# Reading a Nanobody Interface, One Replacement at a Time

The surface covered by this binder is a mostly greasy patch built from helices, strands and loops, with a few charged and polar residues among the hydrophobic ones. It belongs to a DUF2922 domain-containing protein from Coprothermobacter, and the sequence shown may be only one domain of it. The binder is a nanobody, a small single-domain antibody that reaches its target mainly through three loops, CDR1, CDR2 and CDR3. Every complex here is a computer model, and every binding outcome is a prediction made from such models, not a laboratory measurement.

Target sequence: MVTLNLSFKTDMDKTMVLRIPDPVMDLTTQQIQEAASAIVVTGVIKSEKLGKPVQLVDANYVERTATDMLP

Starting nanobody: QVQLVETGGGLVQPGGSLRLSCTASGFTSSSGAMTWYRQAPGKQRELVAVIISVIGFRNYTDSVRGRFTISRDNTKNMVYLQMNSLKPEDTAVYYCNVLGDDSWGQGTQVTVSS

Co-folded model of the target and the binder:
């Protein structure tokens, strides 16, 4: 399973990570930056603990694999 | 210049459903957020939903979460708002917009009344 993880600095000087499942795998840096700017500008995301995102600080494709260890 | 046309509004009873459509023509940037706003009489325009389809991101204001669904037709510049379980407080003119554009369409009236 692959996710696109967008890490934002928040208005409380904390880090918020948005995890987007099944992402398009050939996104350019510009497309990611423009999408992140839209998230900041619209203000649709907020957390009482973390605050609101204000700046994209990292973007990664992350693959996770789980192996069942119980019958 | 972006041209926006909203359709699909109407009069419905509480608990009913409507599907709004938004056609955008002209240049739409890859910044790529399409939004729905609404404005009730005497109130400021408020964000309802956003879609950033290039990254698969969708989000909603709390008052509509779980009832409304934003979607996009990838082959056309069309965005939809499926509105279920409508309530009288959803009564408003609904507008779509491309984030960062000052152009607005005429909107489409949604009225939820017994």
């Amino acid at each position: 399973m692959v996710t696109l993880n967008l890490s934002f600095k928040t208005d409380m000087d904390k880090t918020m990570v948005l995890r987007i499942p099944d992402p398009v795998m050939d996104l350019t840096t510009q497309q990611i930056q423009e999408a992140a700017s839209a998230i900041v500008v619209t203000g649709v995301i907020k957390s009482e603990k973390l605050g609101k995102p204000v700046q994209l600080v990292d973007a990664n494709y992350v693959e996770r694999t789980a192996t069942d260890m119980l019958p | 210049q972006v041209q926006l046309v909203e359709t699909g509004g109407g009069l419905v009873q509480p608990g009913g459903s409507l599907r709004l459509s938004c056609t955008a023509s002209g240049f739409t940037s890859s910044s790529g957020a399409m939004t729905w706003y609404r404005q009730a009489p005497g109130k400021q325009r408020e964000l309802v939903a956003v879609i950033i389809s290039v990254i698969g991101f969708r989000n909603y204001t709390d008052s509509v979460r779980g009832r409304f669904t934003i979607s996009r037709d990838n082959t056309k510049n069309m965005v939809y708002l499926q509105m279920n379980s409508l309530k009288p407080e959803d009564t408003a003119v609904y507008y779509c917009n491309v984030l960062g554009d000052d152009s607005w369409g005429q909107g489409t009236q949604v009225t939820v009344s017994s």

Residues are numbered sequentially along each chain. In the starting model, the binder's CDR2 does much of the work. I52 rests against target residues A35, A38 and I39, I55 against L4, I20 and A35, and F57 against I39, V44 and I45. V50 and N59 touch V44, as does L47 from the framework. S31 in CDR1 meets E34, and L99 in CDR3 covers A38, V41 and T42. This design is the first baseline; a variant replaces it only if it is predicted to be better.

## 1. S30Y with I52P

What happens when CDR1 takes a large aromatic residue through S30Y while CDR2 takes a proline through I52P? The variant comes out behind in the prediction, and the baseline stays. Binder S30 only grazes E34, but I52 is nestled among A35, A38 and I39. Neither new residue is placed reliably by the model. Proline offers less greasy surface than isoleucine, which probably hurts, though the pair cannot be separated.

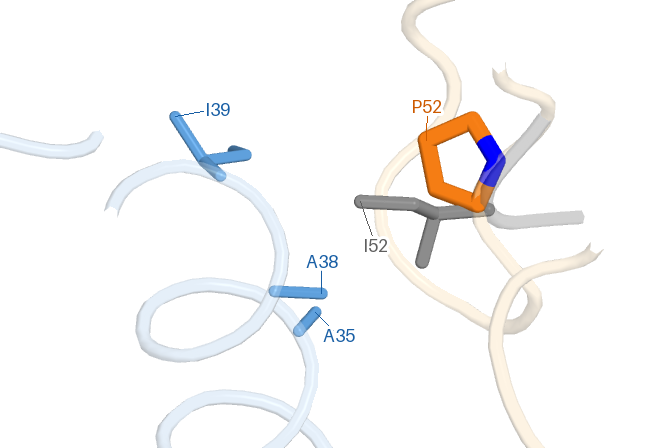
I52P laid onto the earlier design's pose, with the old side chain gray, the new one orange and target residues A35, A38 and I39 blue. The close-ups each come from a single predicted structure, whose polar contacts are dashed; the discussion ignores those that don't recur across predictions.

## 2. S29D with D101N

Can charge be shifted to advantage, adding an acid in CDR1 with S29D and removing one from CDR3 with D101N? Predicted affinity is essentially unchanged, so neither replacement is kept. Neither original residue has a steady contact with the target. The new D29 lies close to E34, which is also negative, so any effect there is more likely to be repulsion than attraction. N101 still touches nothing steadily.

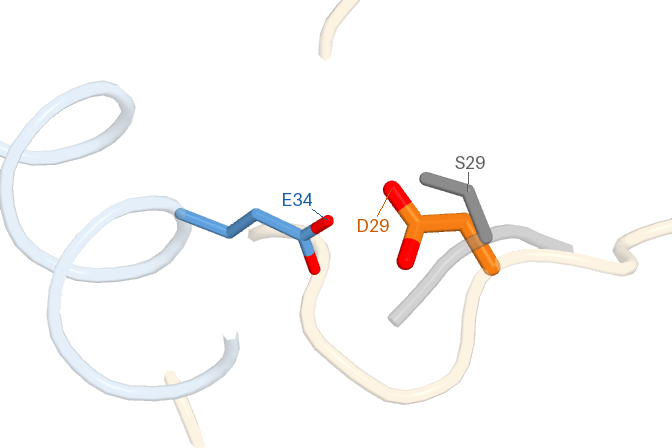
S29D beside target residue E34.

## 3. S31G with V54G

How much do two small side chains matter, if S31G strips one from CDR1 and V54G strips one from CDR2? The modelled interface deteriorates, and the baseline is retained. S31 had rested against E34, while V54 had made only light contact with V24, L27 and Q31. Glycine has no side chain to offer in either place, a likely reason for the loss, but the model gives no trustworthy position for the new residues and the shares of blame stay unknown.

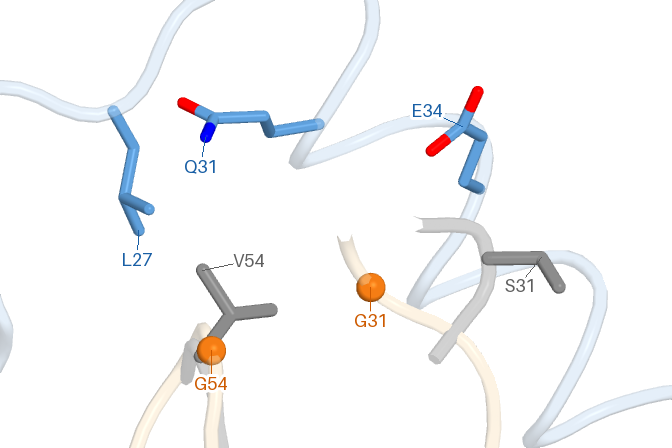
S31G and V54G near target residues L27, Q31 and E34.

## 4. V50I with G56L

Does more greasy bulk in CDR2 help, with V50I and G56L made together? The prediction calls it level with the baseline, which therefore stands. I50 keeps V50's contact with V44 and adds T42, and L56 reaches V24 where G56 had merely brushed I20. Elsewhere, V54 now meets Q31 and F57 meets L18. These extra contacts bring no predicted gain, and the model does not show why.

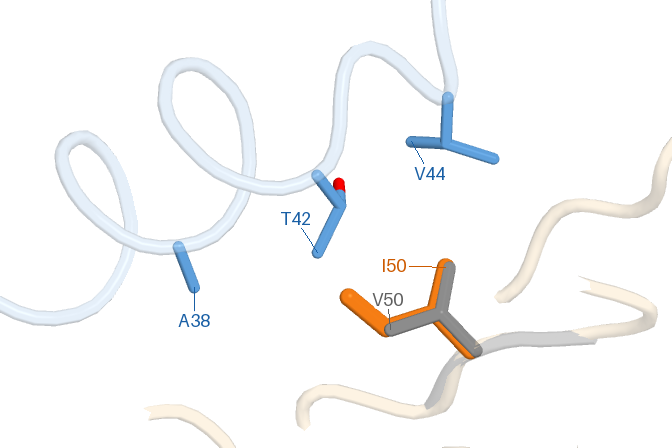
V50I near target residues A38, T42 and V44.

## 5. V54I

What does one slightly larger side chain do at position 54 of CDR2? On its own, V54I leaves predicted binding about where it was, and it is not carried forward. V54's light touches on V24, L27 and Q31 become firmer contacts with L27 and Q31. S31 also forms a hydrogen bond to E34, and F57 reaches L18. Isoleucine's extra size plausibly explains the firmer contact, but that is not enough to shift the prediction.

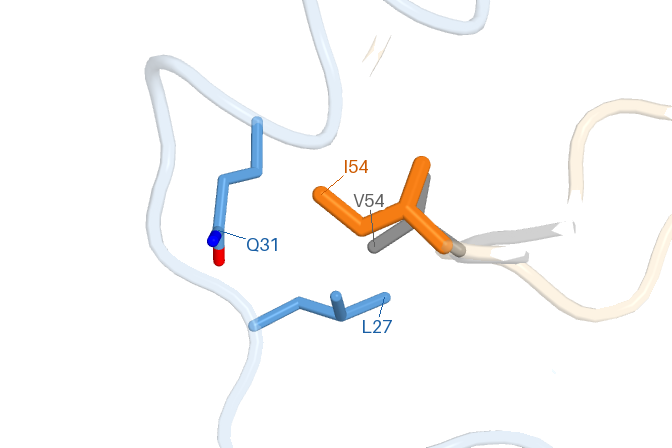
V54I near target residues L27 and Q31.

## 6. R58P

Is R58, near the end of CDR2, free to become proline? Predicted affinity decreases with R58P, and the baseline is unchanged. R58 has no steady contact with the target, so no lost partner accounts for the result. Proline is unusually rigid and may disturb the loop around it, but the model gives no dependable pose with which to check this.

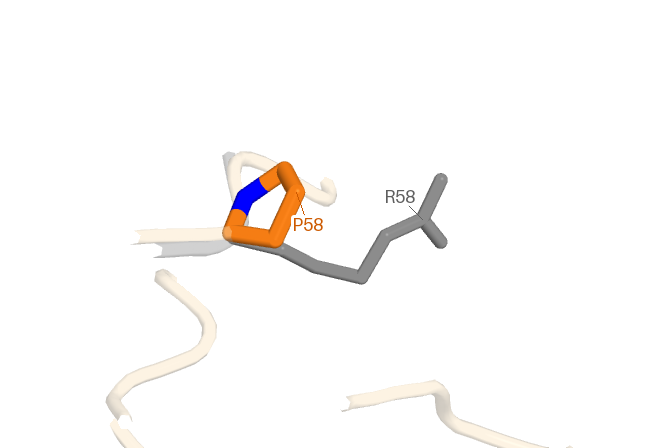
R58P, with no target residue close enough to be drawn.

## 7. V54I with I55L

What if V54I returns, this time beside I55L? The variant comes out ahead in the prediction, and both replacements enter the new baseline. I54 now rests on L27, Q31 and A35. L55 keeps A35 but gives up I55's contacts with L4 and I20. Around them, S31 gains A35, while F57 gains L18 and loses I39. Since V54I alone changed nothing, I55L appears to matter, at least next to I54. Leucine and isoleucine are equally greasy but differently shaped, so fit is the likelier explanation.

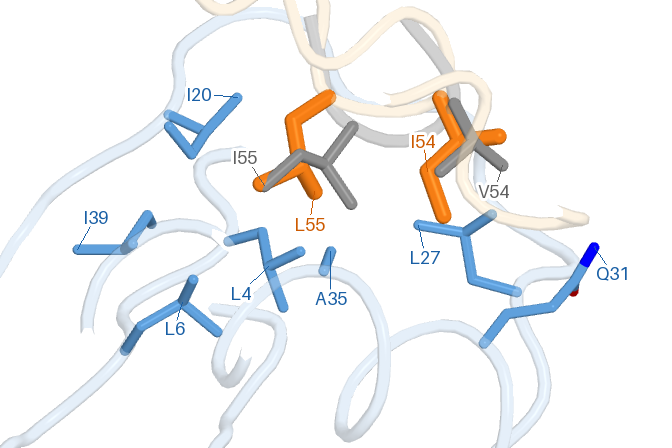
V54I and I55L near target residues L4, L6, I20, L27, Q31, A35 and I39.

## 8. S30R with I52L

Could a positive charge in CDR1, from S30R, suit the target while I52L makes a subtle change of shape in CDR2? Predicted binding is far weaker, and the baseline holds. In that baseline, S30 hydrogen-bonds to E34 and I52 covers A35, A38 and I39. Arginine's charge is opposite to that of E34, yet any attraction evidently does not rescue the pair. With neither new residue confidently placed, the model cannot say which one does the harm.

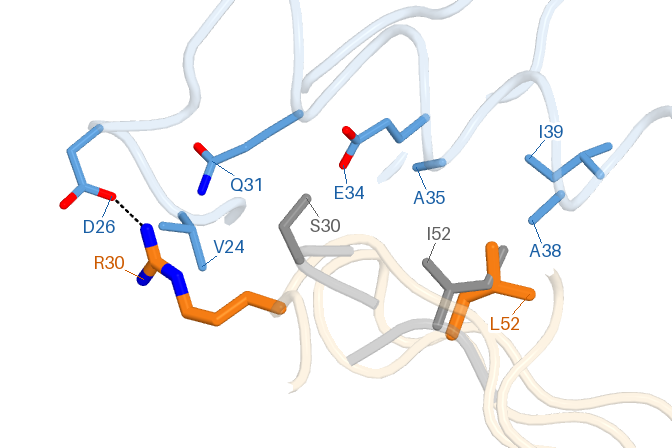
S30R and I52L near target residues including Q31, E34, A35, A38 and I39.

## 9. R58M with D102S

What follows from removing two charges, one in CDR2 through R58M and one in CDR3 through D102S? The modelled interface improves, and both replacements join the baseline. The contacts offer no explanation: R58 and D102 have no steady contact with the target, and neither do M58 and S102. The gain belongs to the pair, since neither is tested alone.

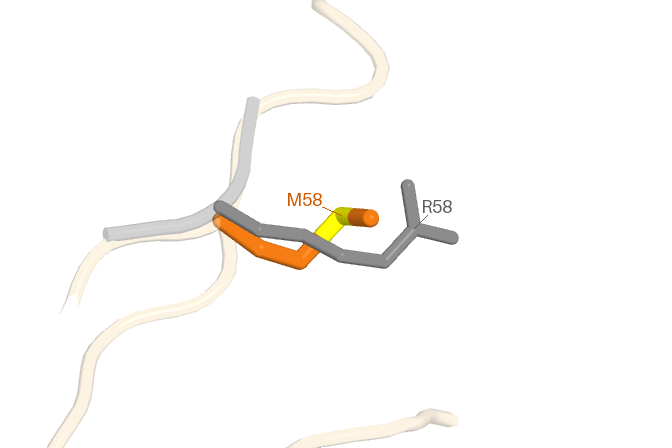
R58M, with no target residue close enough to be drawn.

## 10. I52K with L55M

Will the middle of CDR2 accept a charged lysine through I52K, together with the flexible methionine of L55M? The variant falls far behind in the prediction, so the baseline remains. I52 sits against A35, A38 and I39, and L55 against A35. A charged side chain is probably a poor match for such greasy neighbours, but L55M may contribute too, and the model places neither newcomer with confidence.

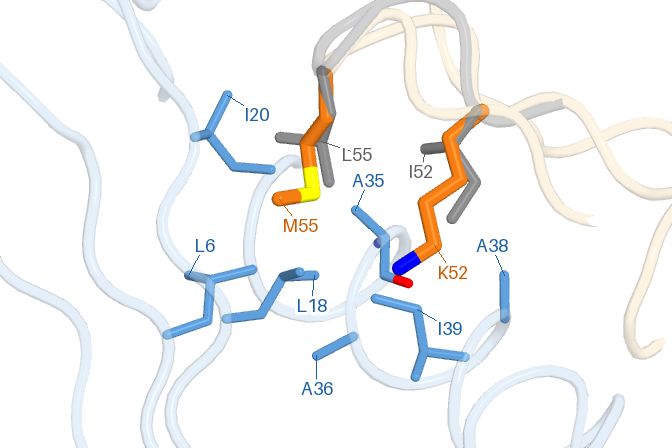
I52K and L55M laid onto the earlier design's pose, near target residues including A35, A38 and I39.

## 11. L55I with M58I

Does position 55 do as well with isoleucine restored by L55I, when M58I is made alongside? Predicted binding is weaker, and the baseline keeps L55 and M58. I55 regains L4 and I20 while holding A35, and F57 regains I39. In exchange, S31 loses E34 and I54 loses A35. Those losses may outweigh the gains. Position 58 has no steady target contact in either form, so its part is unclear.

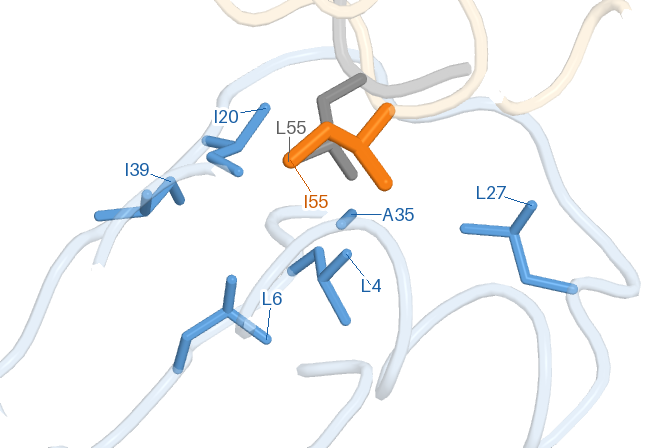
L55I near target residues L4, L6, I20, L27, A35 and I39.

## 12. S30A with L55G

How does the interface respond to trimming both CDR1 and CDR2, with S30A and L55G? Predicted affinity decreases sharply, and the baseline stands. S30 rests on Q31 and hydrogen-bonds to E34 through both its backbone and its side chain, while L55 covers A35. Alanine lacks the hydroxyl group needed for the side-chain bond, and glycine lacks leucine's greasy bulk. Either loss could matter, and no reliable pose separates them.

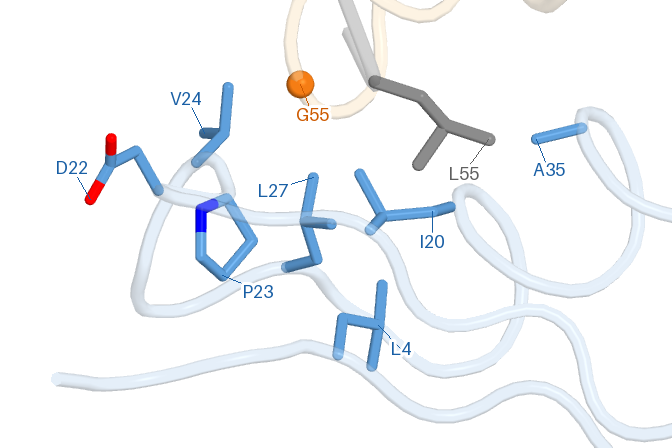
L55G near target residues including L4, I20, L27 and A35.

## 13. S30L with I52Q

What if polarity is swapped between the loops, with S30L making CDR1 greasier and I52Q making CDR2 more polar? The modelled interface deteriorates badly, leaving the baseline as it was. S30's contacts with Q31 and E34 are polar in character, whereas I52's partners A35, A38 and I39 are greasy. Each replacement thus seems mismatched to its surroundings, although neither is confidently placed and their effects remain entangled.

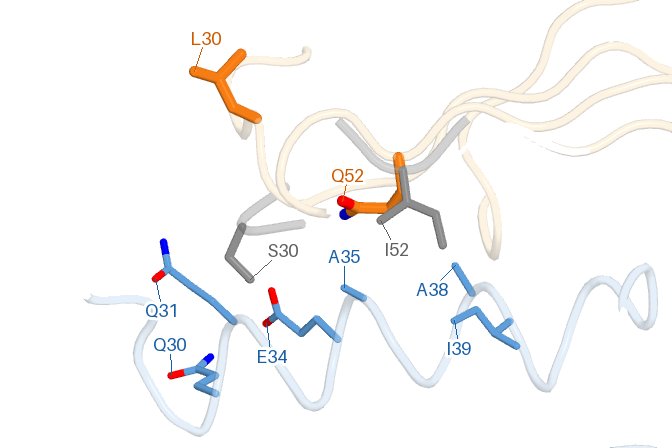
S30L and I52Q near target residues including Q31, E34, A35, A38 and I39.

## 14. M34W with L55I

Does L55I fare differently when its companion is M34W, a large aromatic replacement in CDR1? It comes out behind in the prediction, and the baseline does not move. I55 touches L4, I20, L27 and A35, S31 hydrogen-bonds to E34, F57 gains I39, and the N59 side chain hydrogen-bonds to V44's backbone. Against this, L47 loses T42 and I54 loses A35. Position 34 has no steady target contact before or after. The longer list of contacts does not explain the weaker prediction.

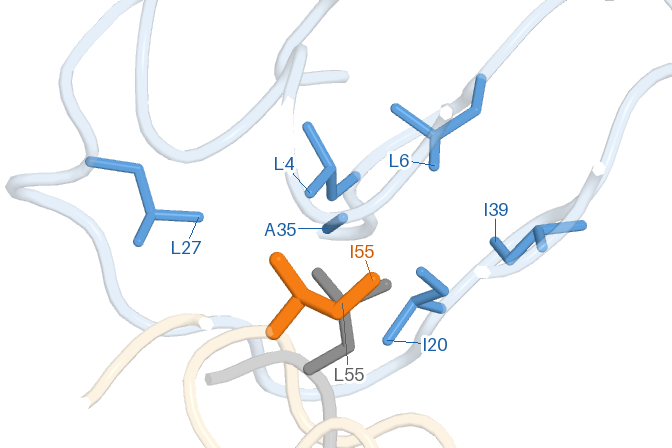
L55I near target residues L4, L6, I20, L27, A35 and I39.

## 15. F57P with L99I

Can CDR2 give up its aromatic ring through F57P while CDR3 changes shape through L99I? Predicted binding is much weaker, so F57 and L99 stay in the baseline. F57 spreads over L18, V44 and I45, and L99 covers S37, A38 and V41. Proline has neither the ring nor its broad greasy surface, a probable cost. L99I may add to it, but no confident pose shows how much.

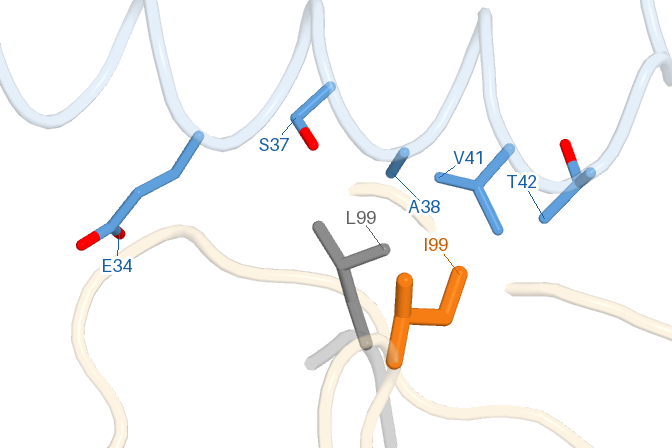
L99I near target residues E34, S37, A38, V41 and T42.

## 16. N59G

Is the N59 side chain, late in CDR2, needed at all? With N59G alone, predicted affinity increases, and G59 becomes part of the baseline. N59's contact with V44 shrinks to a light touch, and L47 also lets go of V44. Meanwhile, framework residue D62 forms a salt bridge with K46, and L99 gains T42. The attraction between opposite charges on D62 and K46 may be what pays for the lost contact.

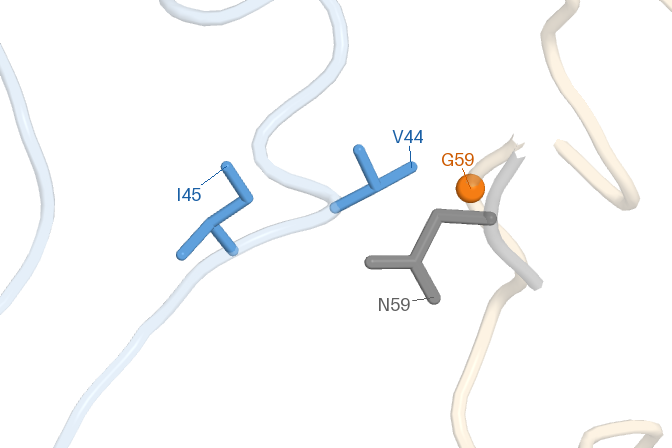
N59G near target residues V44 and I45.

## 17. V50Y

Is there room at position 50 of CDR2 for a tyrosine? The V50Y variant is predicted to bind far more weakly, and V50 remains in the baseline. V50 fits against T42 and V44. Tyrosine is much larger and carries a polar hydroxyl group, so crowding is a reasonable suspicion, but the model offers no reliable pose to confirm it.

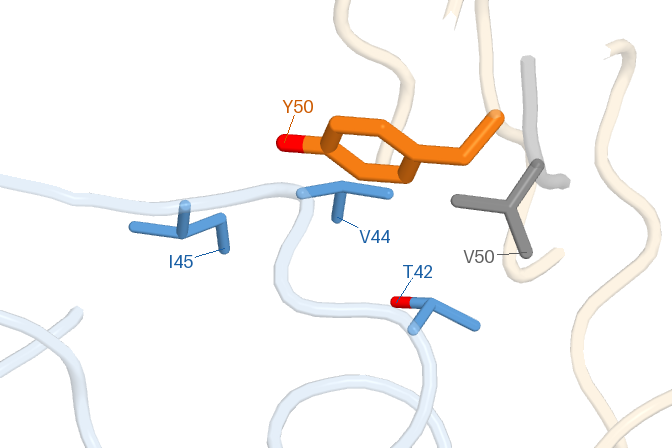
V50Y near target residues T42, V44 and I45.

## 18. S31R with G59S

Does a positive charge facing E34, supplied by S31R, help when G59S restores a small polar side chain in CDR2? The variant comes out far behind in the prediction, and the baseline is kept. S31 touches Q31 and hydrogen-bonds to E34; R31 forms a salt bridge with E34 instead. S59 rests on V44, and L47 returns there too, but V50 loses T42 and D62 loses its salt bridge with K46. One ionic contact is gained and another lost, which alone does not account for so large a drop.

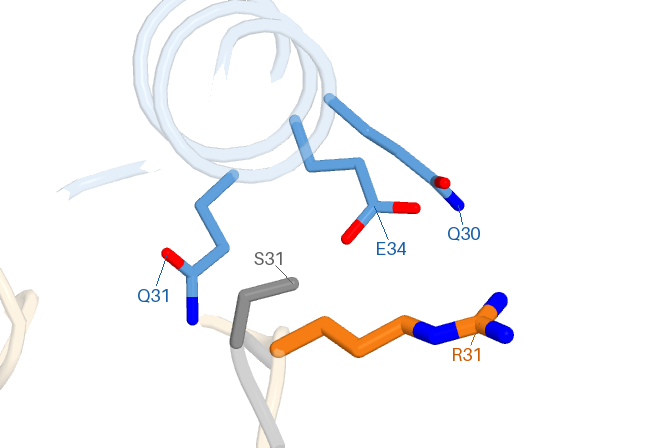
S31R near target residues Q30, Q31 and E34.

## The resulting design

The overall best is the baseline that stands after N59G. It differs from the starting nanobody by V54I, I55L, R58M, D102S and N59G, and its predicted binding is far stronger than the start's. Confidence in its modelled interface is only moderate.

Final nanobody: QVQLVETGGGLVQPGGSLRLSCTASGFTSSSGAMTWYRQAPGKQRELVAVIISILGFMGYTDSVRGRFTISRDNTKNMVYLQMNSLKPEDTAVYYCNVLGDSSWGQGTQVTVSS

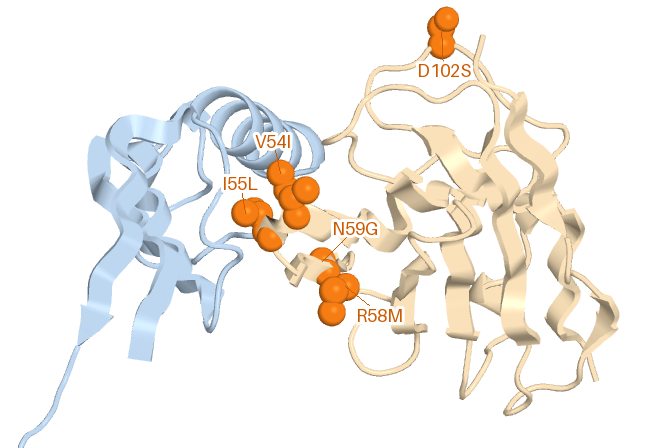
The whole final complex, with the target pale blue, the binder pale orange and the side chains that differ from the start as orange spheres.

## What this target wants from a binder

The predictions favor a greasy CDR2 core. At position 52, isoleucine against A35, A38 and I39 is the safest choice: proline, leucine, lysine and glutamine all appear in losing variants, though always with a second replacement. Position 55 favors leucine against A35 when I54 is beside it; isoleucine, methionine and glycine do worse there, again in pairs. Position 54 suits isoleucine, which alone is merely neutral. Position 50 wants a compact greasy residue, because tyrosine alone is strongly disfavored. Keeping F57 over L18, V44 and I45, and L99 over A38 and T42, is also prudent, though these two are only tested together.

Around E34, the predictions favor small, polar S30 and S31. Larger, greasier or charged substitutes all sit in losing pairs, so the advice is cautious, and even a modelled salt bridge to E34 is no guarantee. Glycine at position 59 is favored on its own evidence, and D62 is worth keeping for its modelled salt bridge with K46.

Away from direct contact, proline at position 58 is best avoided, while M58 with S102 is favored as a pair for reasons the contacts do not reveal. The broader lesson is to match greasy with greasy and polar with polar, to respect shape, and not to judge a variant by its number of contacts alone.